Antibody Fv design against a Nocardia immunity protein

The target is an Immunity protein 35 domain-containing protein from Nocardia.

Target sequence: MWSEAADLELLMDRLAAAGVAMLLRVDVERFDAGRPHWTVLLSGPALYPDNTIRVDAHGLGTGITRGLQRLREHDGDWEWLDDWV

Starting Fv, numbered sequentially along each chain: VH: DVQLQESGPGLVKPSQSLSLTCSVTGYSKPRFLRDSWIRQFPGNKLEWMGYISSGGSTLFNPSLKSRFSITRDTSKNQFFLKLNSVTTEDTATYYCTREAVFNPLKTFWGQGTSVTVSS VL: DIQLTQTTSSLSASLGDRVTISCRASQDVYEEFNWYQQKPDGTVKLLIYYTSNLASGVPSRFTASGSGRDYSLAISNLEQEDIATYFCQQDYNHIITFGGGTKLEIK

This is the structural model for those sequences.
Amino acid sequence: MWSEAADLELLMDRLAAAGVAMLLRVDVERFDAGRPHWTVLLSGPALYPDNTIRVDAHGLGTGITRGLQRLREHDGDWEWLDDWV
Amino acid sequence: DVQLQESGPGLVKPSQSLSLTCSVTGYSKPRFLRDSWIRQFPGNKLEWMGYISSGGSTLFNPSLKSRFSITRDTSKNQFFLKLNSVTTEDTATYYCTREAVFNPLKTFWGQGTSVTVSS
Amino acid sequence: DIQLTQTTSSLSASLGDRVTISCRASQDVYEEFNWYQQKPDGTVKLLIYYTSNLASGVPSRFTASGSGRDYSLAISNLEQEDIATYFCQQDYNHIITFGGGTKLEIK
């Protein structure tokens, strides 16, 4: 069992409960080009239908870190993130 | 608030094992932790030795050739370094650290413990 | 592994000066680059994370920048409390490495 994957699942479930979808994607073309190939996309009702937070990074961890930092700065109640990280 | 404290012997003879303990207080264990050992040689060079994650996975500095292990006791909020077959080149100040993987502002260092390897 | 080179091992400056400490990586580290301050008593703290972001409680007279292989830390309006050794650090490939350190002294 991959305990770090289980922790990520719990984080993603908690985000969903707060109205935030998290999508994690690796892009083959950007990987082949040596560009930031990890995308972290936050969306959903809490970010308004037309707002998203997108981070492209060379590492998944950095992408999640930066995405969550931007979420903390968004309108809404995001202080609970400090209990998770 | 948050404290990390290294403990262990200050003097170890060559060929023996060095065992160090890091005790953590004042910190709720969030998910996504990395608990590391870092040492500082005479002359100030810092060397990361490895970490143990909150899930129990380990990653070690490949330059150090598996002469050591990092383990933990979560019920006591402690983690450990055991370094085998020490030489005088292992003389250093040893630091333990705890960091939140997704929040770099939650990075904590111990005060360091001096270890001398000498006959 | 990724080697970090701080070519200046010791730096002497006056109160109120501005100093810059440089660090060069052996390969691109994609801005996954941090700076640490070690006080003379051995206390270590995070100063800068992800190239340019100040850690909690770090004065705004500290700034940092960089990209690719080249990174720098600048301290303006030097104060007595800035006496320390400054280390660069990268964590791009999960194997953490540090620069050799730059010791700052106030004359």

Every structure and outcome here is a computed prediction, with nothing measured at the bench.

1. Heavy S53W and light Y30M go in together, and predicted affinity decreases sharply. In the starting design, heavy S53 hydrogen-bonds to target E4 and light Y30 rests against target H58. The variant cannot be placed reliably on the target. Tryptophan may crowd a site suited to serine, and methionine lacks a flat ring to lay against histidine, but the effects are not separable. The starting design remains the incumbent.

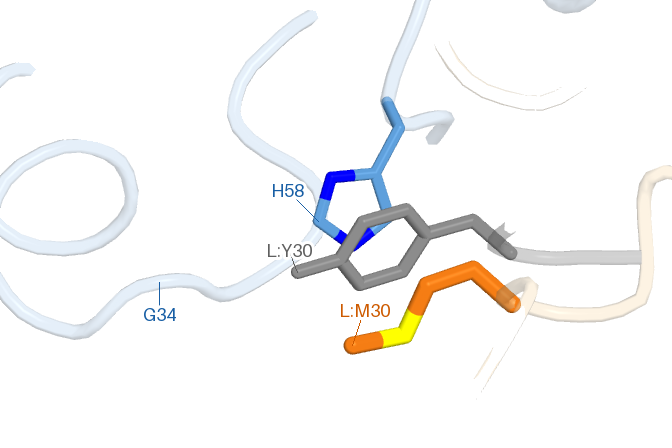
Light Y30M beside target G34 and H58, with the old side chain gray, the new one orange and target residues blue. In every panel, a dashed line is a polar contact in that particular model; the description keeps to bonds found in a majority of the models.

2. With heavy G55A and light Y50M, predicted affinity increases. Heavy G55 makes a backbone hydrogen bond to target S3, whereas alanine sits against target S3 and E4. Light Y50 contacts target T62 and R66 and hydrogen-bonds to the arginine; methionine keeps only the packing against R66. The added methyl or the flexible methionine may fit well enough to offset the lost hydrogen bonds. Both changes join the incumbent.

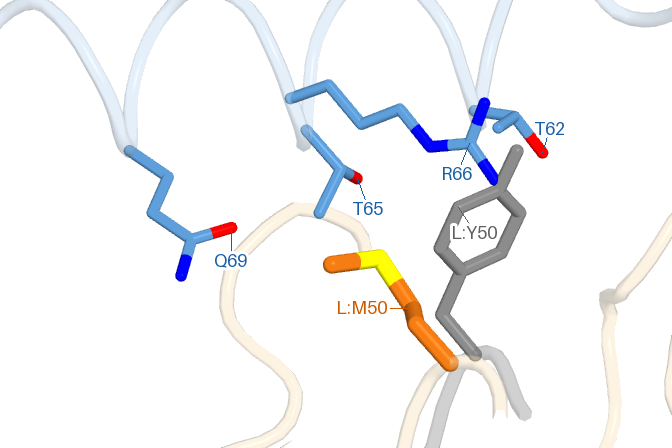
Light Y50M with target T62, T65, R66 and Q69.

3. This round pairs light E31D with light T51L, and predicted affinity increases. Light E31 only grazes target R66, but the shorter aspartate forms a salt bridge with it. Light position 51 has no lasting target contact as either residue. Nearby, light M50 takes over packing against target T62 from light E32, while heavy K29 moves from target V85 to D82 and D83. A better-placed negative charge is a plausible cause, though the round does not isolate it. Both changes are kept.

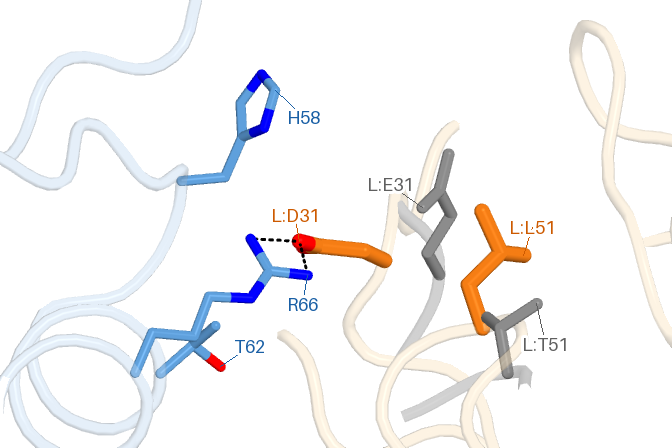
Light E31D and T51L with target H58, T62 and R66.

4. Light I95P, made alone, increases predicted affinity. Neither residue engages the target steadily from this spot in CDR-L3, so the effect looks indirect. Heavy R31 gains a hydrogen bond to the backbone of target W84, heavy F32 reaches target L10, and heavy F102 reaches target L11. Heavy K29 releases target D82 and D83, and heavy R31 stops packing against target D7. Proline may restrain the loop and alter how the neighboring heavy chain sits. It is carried forward.

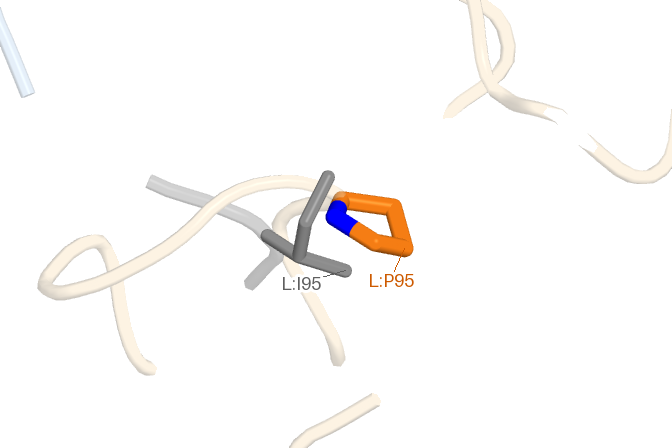
Light I95P, with no target residue near enough to draw.

5. The change is heavy A100N, and predicted affinity increases. Alanine at this CDR-H3 position hardly reaches V85, the target's last residue, while asparagine hydrogen-bonds to its backbone. Heavy F102 also gains a backbone hydrogen bond to target T65 and heavy R31 meets target L10, although heavy N103 and K106 lose their packing against target V85. The amide probably gives the end of the target chain a polar partner that a methyl cannot. The incumbent takes the change.

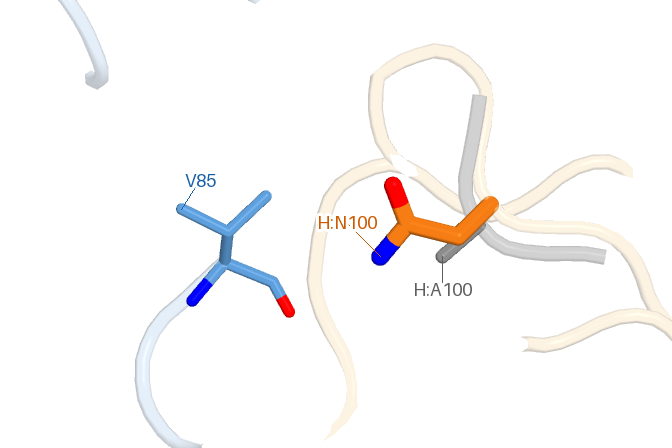
Heavy A100N next to target V85.

6. Heavy S53P and heavy S54P together decrease predicted affinity by a wide margin. In the incumbent, heavy S53 hydrogen-bonds to target E4, and heavy S54 only brushes target D7. No dependable binding geometry emerges for the variant. Adjacent prolines remove the hydroxyls and may force CDR-H2 out of shape. Both are discarded.

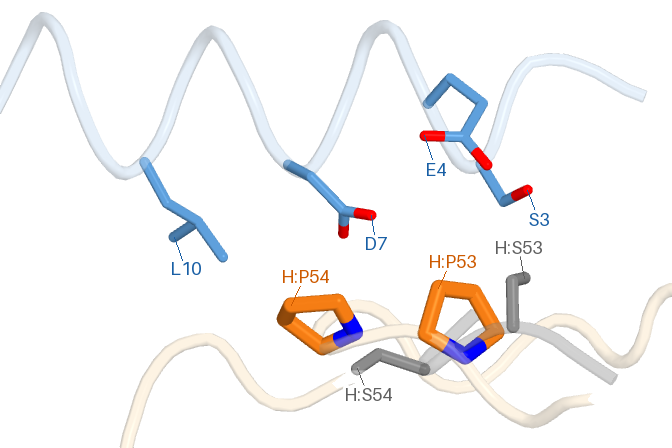
Heavy S53P and S54P with target S3, E4, D7 and L10.

7. After heavy R34F and heavy S53K, predicted affinity decreases steeply. Heavy R34 lies against target W2 and hydrogen-bonds to its backbone; phenylalanine keeps neither interaction. Heavy K53 replaces the serine's hydrogen bond to target E4 with packing and a salt bridge. That looks favorable, so either the loss at target W2 may outweigh it or the long lysine may carry its own cost. The incumbent stands.

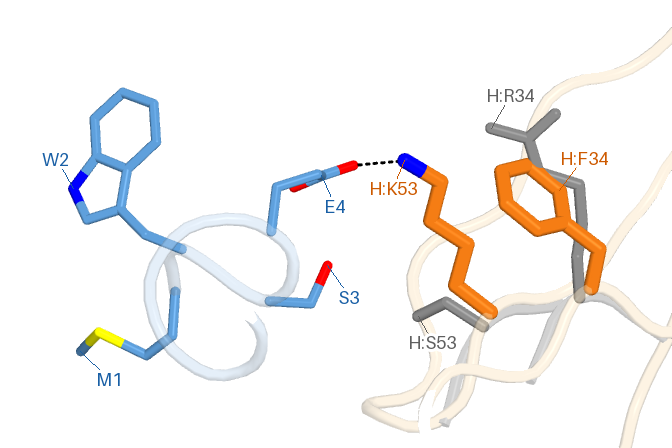
Heavy S53K and R34F with target M1, W2, S3 and E4.

8. Heavy F32Y produces a large decrease in predicted affinity. The CDR-H1 phenylalanine nestles among target D7, L10, L11, W84 and V85. Tyrosine keeps those neighbors and adds a hydrogen bond to target W84, while heavy R31 and N103 gain hydrogen bonds to the target backbone. The contacts do not explain the loss. One possibility is that burying a hydroxyl in this largely hydrophobic pocket costs more than its bond repays. Phenylalanine stays.

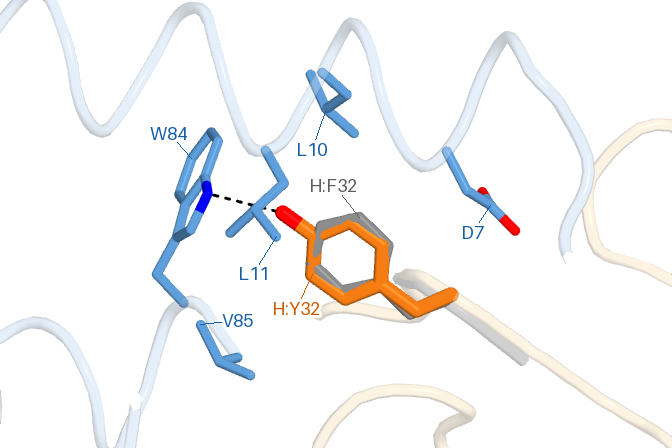
Heavy F32Y among target D7, L10, L11, W84 and V85.

9. Predicted affinity decreases strongly with heavy E99P. The glutamate makes only glancing contact with target M1, and proline has no persistent partner. So small a difference does not account for the result. Proline may distort the base of CDR-H3, or the acid may help organize the loops. The change is dropped.

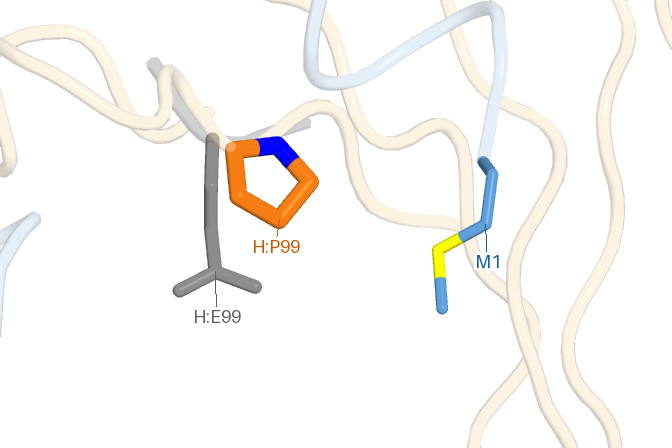
Heavy E99P near target M1.

10. This round makes heavy R34P, and predicted affinity decreases greatly. The arginine holds target W2 through packing and a hydrogen bond to its backbone, and the variant has no trustworthy placement. As with phenylalanine in round 7, losing that hold is a possible cause, and proline may also strain CDR-H1. The incumbent keeps its arginine.

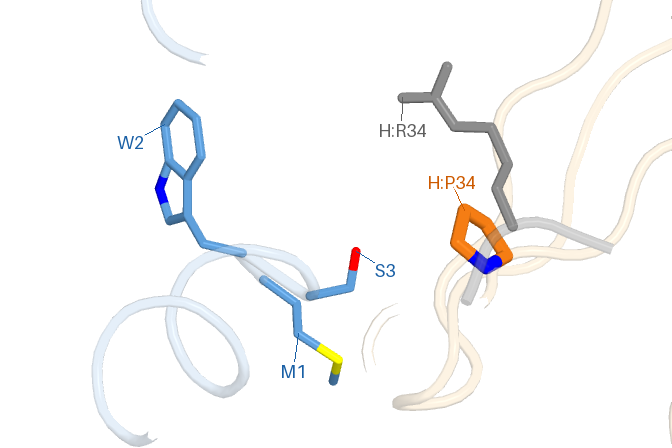
Heavy R34P with target M1, W2 and S3.

11. Heavy E99D comes with heavy F102Y, and predicted affinity decreases sharply. Aspartate loses the faint contact with target M1. Heavy F102 sits against target S3, D7, L11 and I64, whereas tyrosine lies against G61, I64 and V85, retaining the backbone hydrogen bond to target T65. The Fv shifts, heavy R31 and F32 leave target L10, and heavy R31 loses its bond to target W84. The hydroxyl may displace the ring, but round 9 suggests that replacing heavy E99 could also be costly. Neither change is kept.

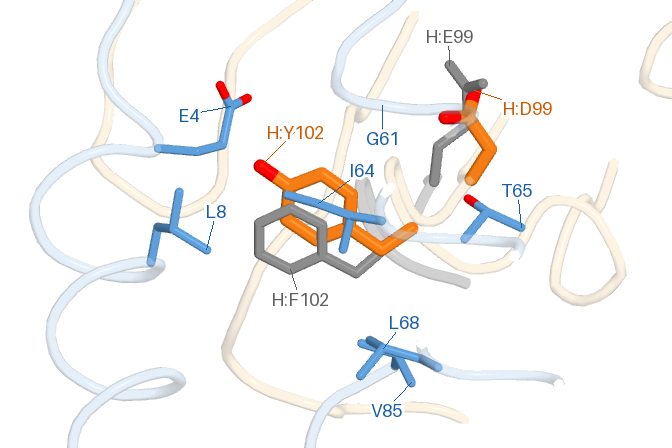
Heavy F102Y and E99D with target E4, L8, G61, I64, T65, L68 and V85.

12. Light N93D leaves predicted affinity essentially unchanged. The CDR-L3 asparagine only skims target W2, and aspartate finds no regular contact. This peripheral position appears to tolerate a negative charge without benefiting from it. The incumbent retains asparagine.

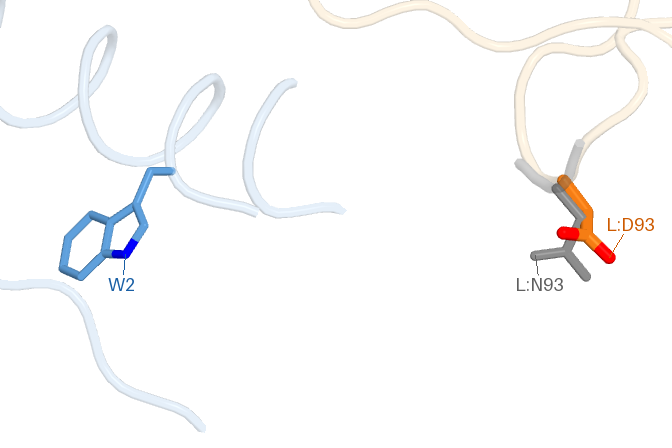
Light N93D near target W2.

13. With light Y30N alone, predicted affinity decreases greatly. Asparagine still touches target H58, as tyrosine does, and even adds a hydrogen bond to it. Across the interface, however, heavy R31 and F32 lose target L10 and heavy R31 loses its bond to target W84, while new packing appears at target S3 and V85. The broad aromatic ring may help seat the whole Fv, a reading also compatible with methionine in round 1. Tyrosine is retained.

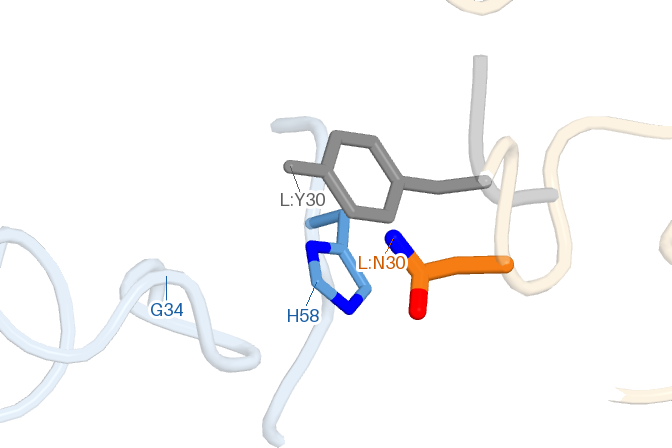
Light Y30N beside target G34 and H58.

14. Combining heavy S57H and light D31W brings a steep decrease in predicted affinity. Heavy S57 hydrogen-bonds to target E4, which histidine scarcely contacts. Light W31 lies against target A57 and T62 but gives up the aspartate's salt bridge to target R66. Heavy R31 and F32 again slip off target L10. Either lost polar interaction could be responsible, and the incumbent is unchanged.

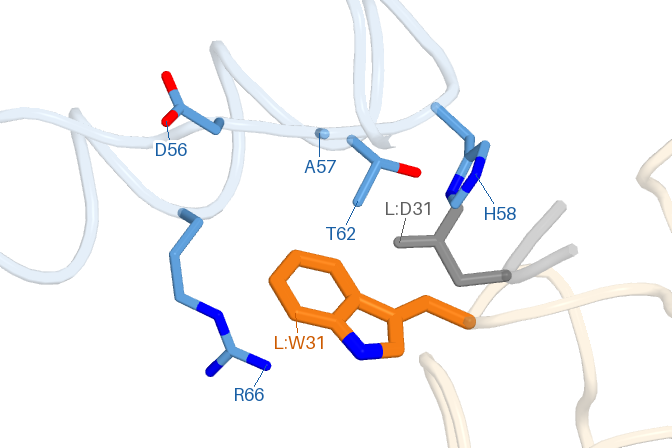
Light D31W with target D56, A57, H58, T62 and R66.

15. Heavy R31S and heavy N103Q are made together, and predicted affinity decreases by a large amount. Heavy R31 stretches along target L10 and W84 and hydrogen-bonds to the W84 backbone, while heavy N103 has only marginal contact with target T65 and V85. The variant's position on the target is uncertain. Serine is probably too short to replace the arginine, though glutamine may contribute too. Both are set aside.

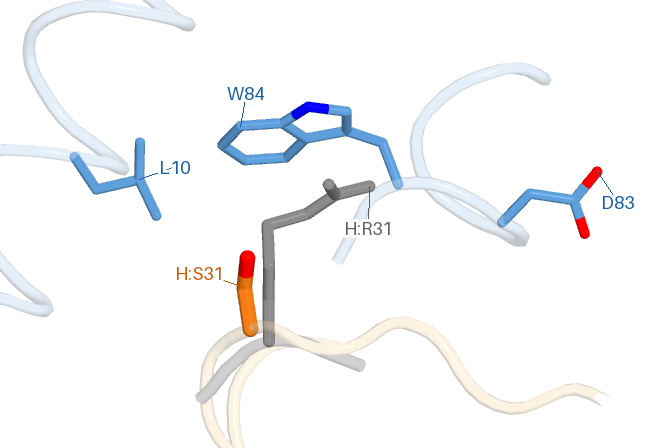
Heavy R31S, with the variant overlaid on the earlier design's pose, beside target L10, D83 and W84.

The best design is the incumbent from round 5, carrying heavy G55A and A100N with light E31D, Y50M, T51L and I95P. Its predicted affinity is far above that of the start, and its interface is modelled with confidence.

Final Fv: VH: DVQLQESGPGLVKPSQSLSLTCSVTGYSKPRFLRDSWIRQFPGNKLEWMGYISSAGSTLFNPSLKSRFSITRDTSKNQFFLKLNSVTTEDTATYYCTRENVFNPLKTFWGQGTSVTVSS VL: DIQLTQTTSSLSASLGDRVTISCRASQDVYDEFNWYQQKPDGTVKLLIYMLSNLASGVPSRFTASGSGRDYSLAISNLEQEDIATYFCQQDYNHPITFGGGTKLEIK

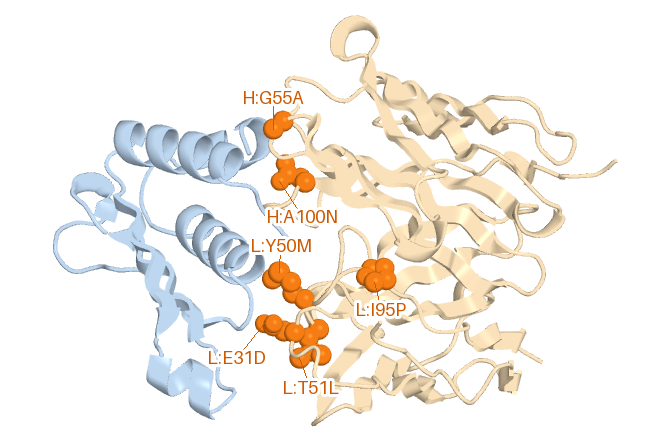
The whole final complex, with the target pale blue, the binder pale orange and side chains that differ from the start as orange spheres.

Against this target, the predictions favor phenylalanines at heavy 32 and 102, covering the hydrophobic surface around target L10, L11, I64 and W84. Around them, they favor arginine at heavy 31 for target W84, arginine at heavy 34 for target W2, and asparagine at heavy 100 for the backbone of target V85. Small hydroxyl side chains at heavy 53 and 57 suit target E4. On the light chain, the preferred set is tyrosine at 30 against target H58, aspartate at 31 and methionine at 50 beside target R66, and proline at 95 away from direct contact. The preferences at heavy 31, 53 and 57 and light 31 and 50 rest on paired changes and are less certain.

The predictions disfavor tyrosine at heavy 32 and possibly at heavy 102, loss of the ring at light 30, and proline at heavy 34, heavy 99 or the heavy 53–54 pair. Bulky replacements facing target E4 also appear unfavorable. An added hydrogen bond or salt bridge does not by itself ensure higher predicted affinity.